# Fitting an antibody Fv to a mixed surface on a secreted protein

The target, a secreted protein, presents a site where tryptophan and methionine side chains lie among small polar residues and accessible backbone. A binder must cover nonpolar surface across helix, strand and loop while finding hydrogen-bond partners for the polar groups it buries.

Target sequence: MVRLRSALLALLTAAACVALPGSWASASPGDTATMCSSSLTPSGWVDVQWWNSWACGTTFNPNMKKIQQVSGMPIGSTVNACASTLPPAGWVQVNRFYSGACQYSAVPSHDPNTWTIKRVS

Starting Fv: VH: EVQLVESGGGLVQPGGSLRLSCAASGFTYGNPGIHWVRQAPGKGLEWVAYISGDGSRTSYADSVKGRFTISADTSKNTAYLQMNSLRAEDTAVYYCARYSFEPVRISGKFGTELKAYWGQGTLVTVSS VL: DIQMTQSPSSLSASVGDRVTITCRASQSISNRLAWYQQKPGKAPKLLIYSASTLASGVPSRFSGSRSGTDFTLTISSLQPEDFATYYCQQGYGLVATFGQGTKVEIK

Here is the predicted structure of the unmutated complex.
Amino acid sequence: MVRLRSALLALLTAAACVALPGSWASASPGDTATMCSSSLTPSGWVDVQWWNSWACGTTFNPNMKKIQQVSGMPIGSTVNACASTLPPAGWVQVNRFYSGACQYSAVPSHDPNTWTIKRVS
Amino acid sequence: EVQLVESGGGLVQPGGSLRLSCAASGFTYGNPGIHWVRQAPGKGLEWVAYISGDGSRTSYADSVKGRFTISADTSKNTAYLQMNSLRAEDTAVYYCARYSFEPVRISGKFGTELKAYWGQGTLVTVSS
Amino acid sequence: DIQMTQSPSSLSASVGDRVTITCRASQSISNRLAWYQQKPGKAPKLLIYSASTLASGVPSRFSGSRSGTDFTLTISSLQPEDFATYYCQQGYGLVATFGQGTKVEIK
């Protein structure tokens, strides 16, 4: 968020915000990103939300997803992940439930579609 | 370098056919689909068709249904617009466009931004 | 079909002016509306998607908003490079349509 002040705090200058090319590998644990469903979720990430956007193509189906980096989170961490991604190595499913955020199927349903996953190793 | 390049435009008689190509290069993030958008001389934009990146989904504007067919050759990163039964009102510059969410860093923070890529356009003239 | 009624069709403005362009959808389209800028002889440039989200590299003087089926593009302080034609575009369902365009001219 931009804040106009004479202070030298690094977080305060909107004019200093420069978008640079990035890499998926430069993300930190817990970071989120948006992508079209046509892209595979990168290793170490899980899907956490789905919706529809024309930017990802004309369809009635959900075609845009929010992903979260779980690689490097501390042992004991939990995340609610859509069933559209499998838990990564070292993570286990500890609960399964329905969430409207995880309507990723072409066939709408109230069947369980979300997992609470926990890092155990 | 990310690029979209249209080709295949030209002069054709009414009732004739043309095939446009949209060659994509330099894309490293996902497999986004391709839109075709046209613009008649001195007129506004008109969306024409869409094909998904894997070729499994297509959609068309009513004005071209039954006459135009969009397809893709994923091995060549190229989409095609086959235009049959051309009419004078199909005269336009035809653009292809692709949309991609790409990783970026803003003030040291990781994020993603939507980037829209458009070709330069290719002119189709339907005239006797 | 979803109709997009864009207004005005043209406007004259001076550098520094606040400019507002409106699109009205004939039915609910949720937030599935985009705004484009086009200069003569160039491909359109995406400004706003999902009604209010800025696309990559777009200056913060551009903003979009939604009230029901009414959508607004605002340029808070017009710059010389903003003289162009602007289009809204709905992307609800399987079909997309553009508004008729708004030409922004120097006063």

The prefixes H: and L: mark the binder's heavy and light chains, target residues carry no prefix, and numbering is sequential along each chain. All structures and binding outcomes here are computed predictions, not measurements.

## Step 1: H:L114F

In the starting design, H:L114 of CDR-H3 rests against A55. The H:L114F variant is a weaker predicted binder and is set aside. It has no reliably modelled pose, but the space beside A55 may be too tight for a rigid ring.

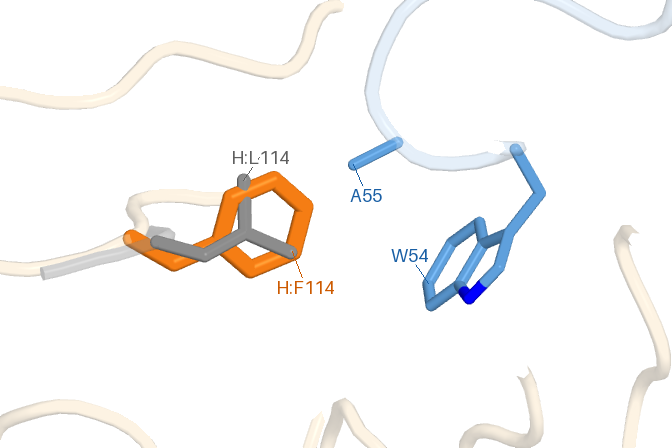
H:L114F near W54 and A55, with the old side chain gray, the new one orange and target residues blue. In every panel, a dashed line is a polar contact in that particular model; the discussion ignores those that don't recur across predictions.

## Step 2: H:Y99F/F110G

Within CDR-H3, H:Y99 lies against W54, while H:F110 nestles among W24, A27, D31, A33 and W45. Relative to the running best, H:Y99F/F110G greatly weakens the predicted association, and the pose becomes uncertain. Losing an entire ring plausibly costs more than losing a hydroxyl, although this step cannot separate the two.

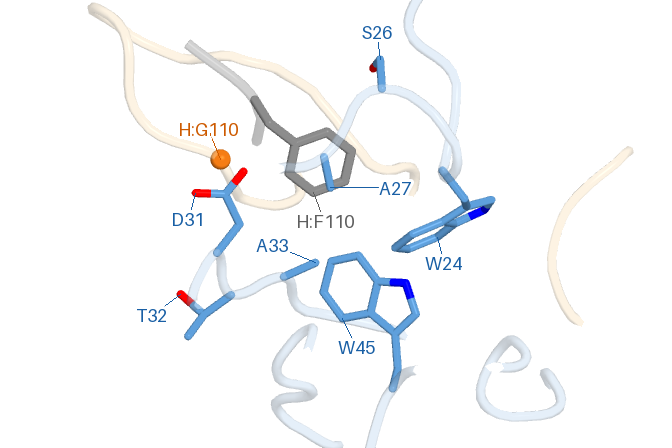
H:F110G amid W24, A27, D31 and W45, with the variant laid onto the earlier pose.

## Step 3: H:F101K/T112V

In the same loop, H:F101 covers T34, M35, C36 and M64, and H:T112 touches W24 and A33 while hydrogen-bonding to the T34 backbone. If H:F101K/T112V is introduced, the predicted verdict is severe impairment, with no dependable pose. Lysine brings charge to a largely nonpolar patch and valine lacks threonine's hydroxyl, so either could be responsible.

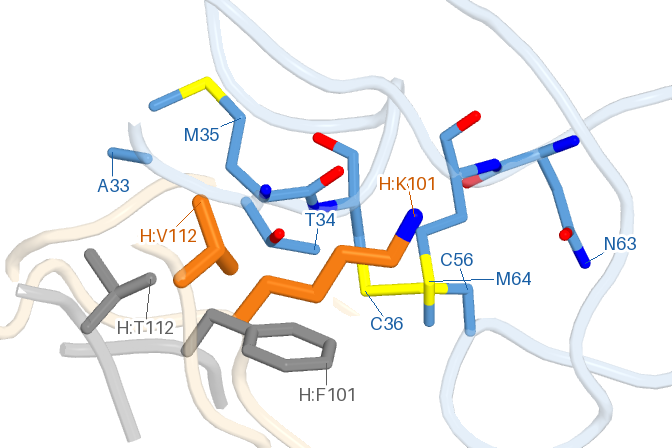
H:F101K/T112V beside A33, T34, M35, C36 and M64, superimposed on the earlier pose.

## Step 4: H:P103Y

H:P103 in CDR-H3 lies along G22, S23 and W24, sharing a backbone hydrogen bond with G22. The tyrosine variant, set against the running best, is a much weaker predicted binder. Its contacts cannot be assigned, but a long aromatic side chain may not fit so close to the target's backbone.

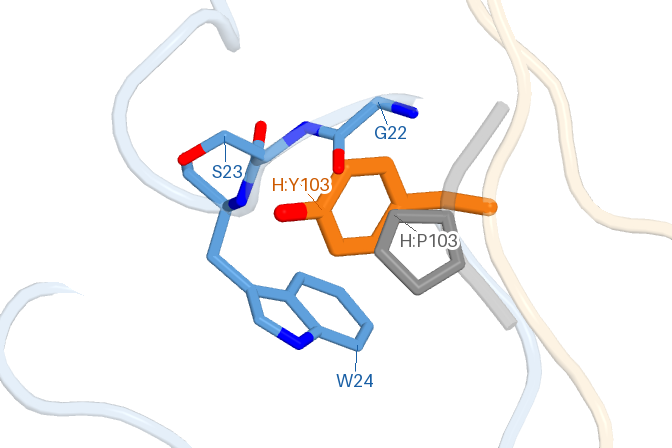
H:P103Y beside G22, S23 and W24, superimposed on the earlier pose.

## Step 5: H:R57S/F110I

H:R57 in CDR-H2 only grazes T59 and N61, whereas H:F110 fills the hollow lined by W24 and W45. Relative to the running best, H:R57S/F110I weakens the modelled association and leaves the pose unresolved. Branched isoleucine may substitute poorly for a flat ring, though the serine could also contribute.

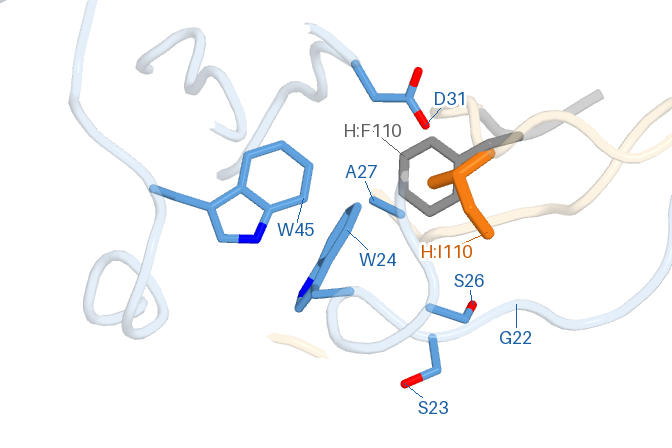
H:F110I among W24, S26, A27, D31 and W45.

## Step 6: H:R57Y

H:R57, at the fringe of T59 and N61, now changes alone. With tyrosine there, the predicted verdict is essentially no change, and the starting design remains the running best. The tyrosine lies against T58 and T59 and hydrogen-bonds to the T58 backbone. These contacts may merely repay the cost of displacing water from a polar loop.

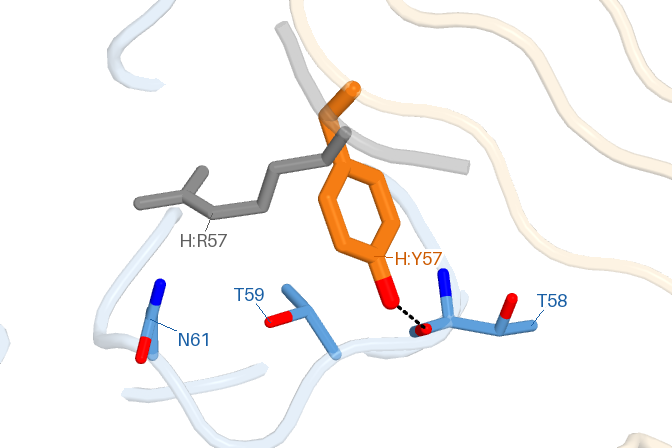
H:R57Y next to T58, T59 and N61.

## Step 7: H:Y29S/F110L

H:Y29 in CDR-H1 brushes G22 and W24, the tryptophan that also borders H:F110. The H:Y29S/F110L variant is predicted to bind far more weakly than the running best, and no trustworthy pose emerges. Leucine keeps position 110 nonpolar, which suggests that shape matters there, but the loss of H:Y29 confounds the comparison.

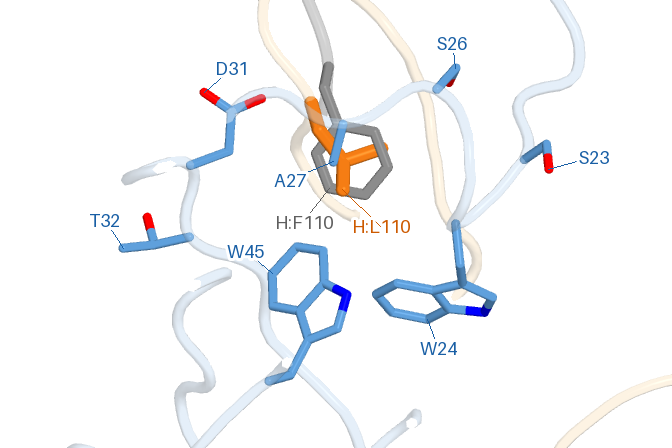
H:F110L near W24, A27, D31 and W45, superimposed on the earlier pose.

## Step 8: H:V104L/F110W

H:V104 in CDR-H3 makes glancing contact with L20, P21 and G22, and H:F110 sits against W24, A27 and W45. Together, the replacements sharply weaken the predicted association, leaving no settled pose. Tryptophan may overfill a space suited to phenylalanine, although the larger residue at 104 may share the blame.

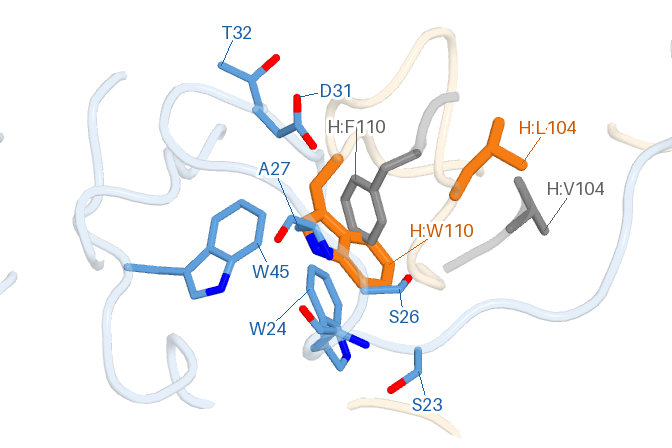
H:V104L/F110W with S23, W24, A27, D31 and W45, superimposed on the earlier pose.

## Step 9: H:P103I

Isoleucine replaces the proline that meets G22, S23 and W24. The predicted verdict is improvement, and H:P103I joins the running best. H:I103 keeps those contacts and the backbone bond to G22, while H:R105 gains contact with G22. An aliphatic side chain may fit where tyrosine does not, and release from proline's ring may let the loop settle.

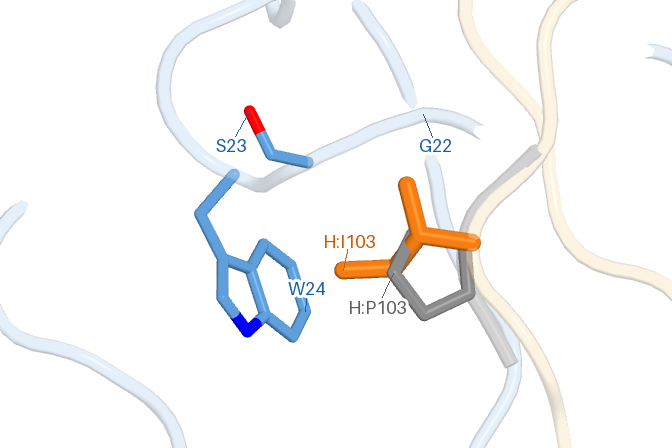
H:P103I against G22, S23 and W24.

## Step 10: H:V104Y

In the new running best, H:V104 touches A19. Set against that design, the H:V104Y variant is a weaker predicted binder, so valine stays. Tyrosine still reaches A19, but H:R105 loses its contact with G22. The added bulk seems to disturb the loop without finding new partners.

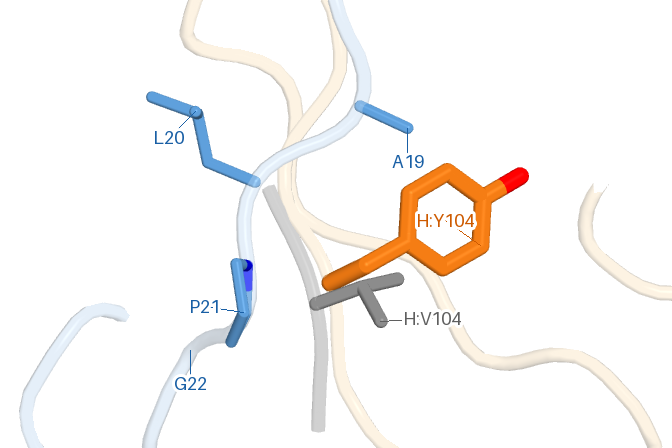
H:V104Y alongside A19, L20, P21 and G22.

## Step 11: L:R32Q/Y49W

L:R32 in CDR-L1 leans on N52, and the framework residue L:Y49 has no persistent target contact. Relative to the running best, L:R32Q/Y49W greatly strengthens the predicted association, and both replacements are carried forward.

L:Q32 hydrogen-bonds to N52 and to the backbones of N52 and W54, and it lies against S53 and W54. L:W49 covers A55 and M64. The pose shifts, so that L:A34 meets W54 and H:R105 bonds to the S26 backbone. H:H35 leaves W54, and the backbone bonds from H:I103 to G22 and H:R105 to L20 disappear.

Glutamine's amide, both donor and acceptor, probably suits the exposed backbone, while the indole buries nonpolar surface. Neither replacement can be credited alone.

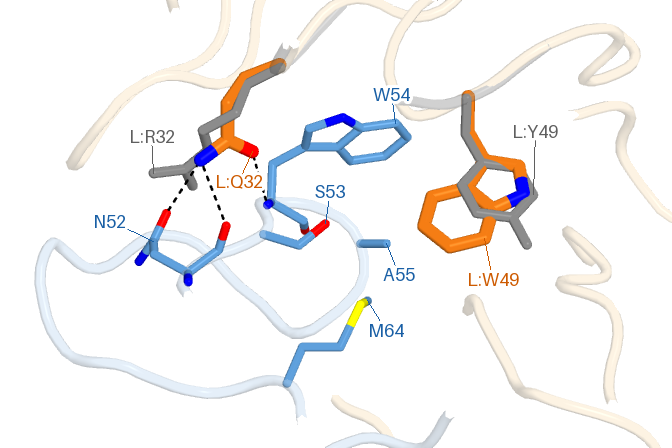
L:R32Q/Y49W around N52, S53, W54, A55 and M64, with the old binder laid onto the new pose.

## Step 12: H:R105T

H:R105 in CDR-H3 now hydrogen-bonds to the S26 backbone. If threonine is introduced, the computed verdict is no appreciable change, and arginine is retained. H:T105 forms a backbone bond with L20, H:I103 regains its bond to G22, H:I106 touches A19 and H:F110 touches S26. The two arrangements appear to be of similar worth.

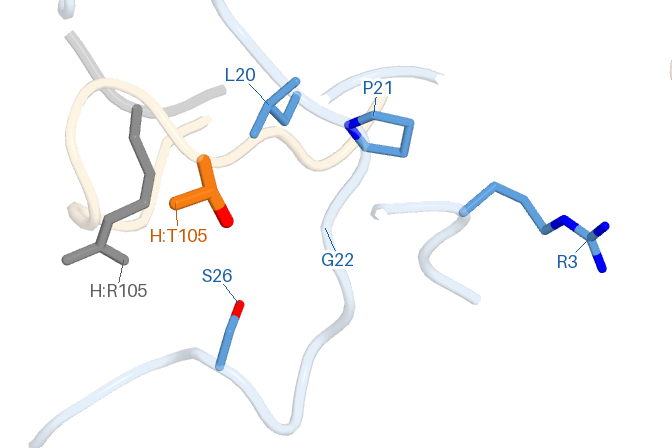
H:R105T near R3, L20, P21, G22 and S26.

## Step 13: H:Y99F

H:Y99 rests against W54, and phenylalanine removes only its hydroxyl. The variant is predicted to be roughly equivalent to the running best and is not adopted. The ring stays on W54 as the pose shifts. H:Y29 meets S39, H:H35 returns to W54 and H:I103 bonds to G22, while H:R105 loses its bond to S26. The hydroxyl seems dispensable here, which points to H:F110G as the likelier cause of the loss in step 2.

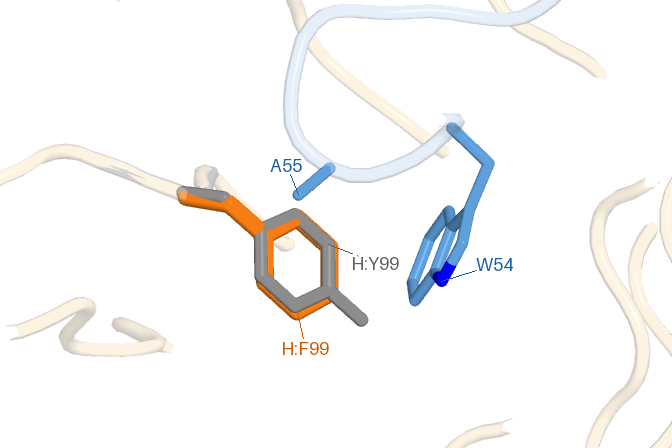
H:Y99F beside W54 and A55, with the old binder laid onto the new pose.

## Step 14: L:A96W

L:A96 in CDR-L3 touches W54 in the starting design but has no lasting contact in the running best. L:A96W strengthens the predicted association and is kept. The new indole reaches W54 in a shifted pose, and H:F110 gains contact with A33, although H:Y29 leaves M35 and L:L94 loses a backbone hydrogen bond to T58. Tryptophan likely fills a gap beside W54 that alanine cannot span.

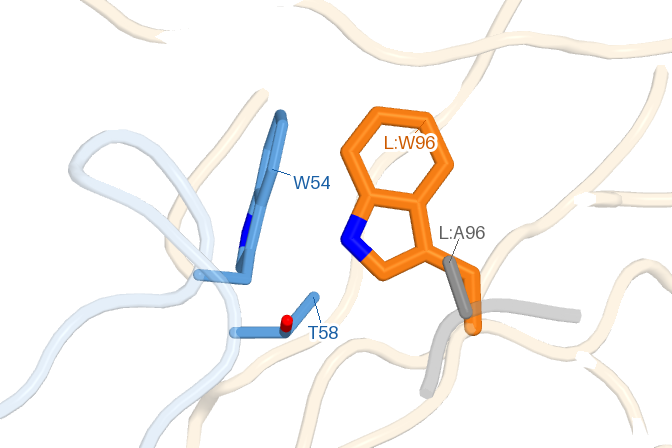
L:A96W with W54 and T58.

## Step 15: H:Y29F

H:Y29 has no stable contact with the target at this stage. With phenylalanine in its place, the predicted verdict is little or no change, and tyrosine stays. H:F29 likewise finds no steady partner, so the hydroxyl probably matters little to the interface.

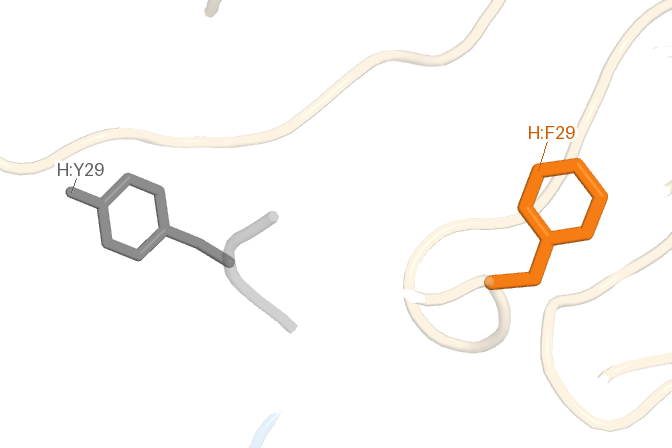
H:Y29F with the old binder laid onto the new pose and no target residue near enough to draw.

## The design carrying H:P103I and L:R32Q/Y49W/A96W

The overall best combines steps 9, 11 and 14. It is predicted to bind far better than the starting design, and its interface is modelled with confidence.

Final Fv: VH: EVQLVESGGGLVQPGGSLRLSCAASGFTYGNPGIHWVRQAPGKGLEWVAYISGDGSRTSYADSVKGRFTISADTSKNTAYLQMNSLRAEDTAVYYCARYSFEIVRISGKFGTELKAYWGQGTLVTVSS VL: DIQMTQSPSSLSASVGDRVTITCRASQSISNQLAWYQQKPGKAPKLLIWSASTLASGVPSRFSGSRSGTDFTLTISSLQPEDFATYYCQQGYGLVWTFGQGTKVEIK

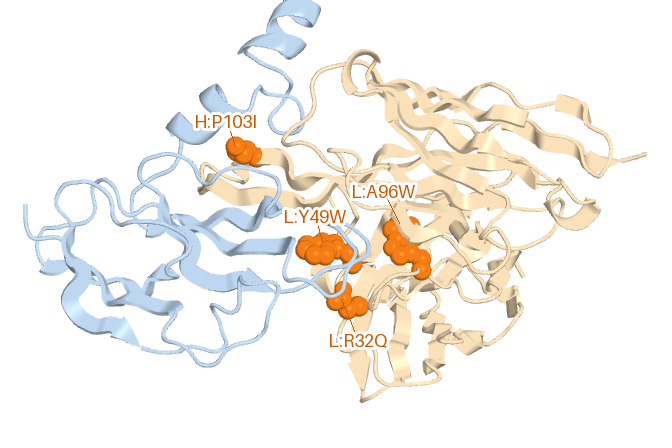
The whole final complex, with the target pale blue, the binder pale orange and side chains that differ from the start as orange spheres.

On the heavy chain, the predictions favor phenylalanine at H:110 against W24 and W45, phenylalanine at H:101 over M35 and M64, and threonine at H:112 for the T34 backbone. These preferences rest on contacts and paired replacements, though every variant lacking H:F110 fares worse. Beside S23 and W24, H:103 does best with isoleucine.

Around W54, they favor aromatic rings at H:99 and L:96, together with the pairing of a neutral amide at L:32 for the loop backbone and tryptophan at L:49 for A55 and M64.

They disfavor the aromatic replacements tried at H:103, H:104 and H:114, and are indifferent to the single replacements at H:29, H:57 and H:105. Added bulk is thus expected to help where the light chain leaves room around W54, and to hurt where CDR-H3 already fits closely.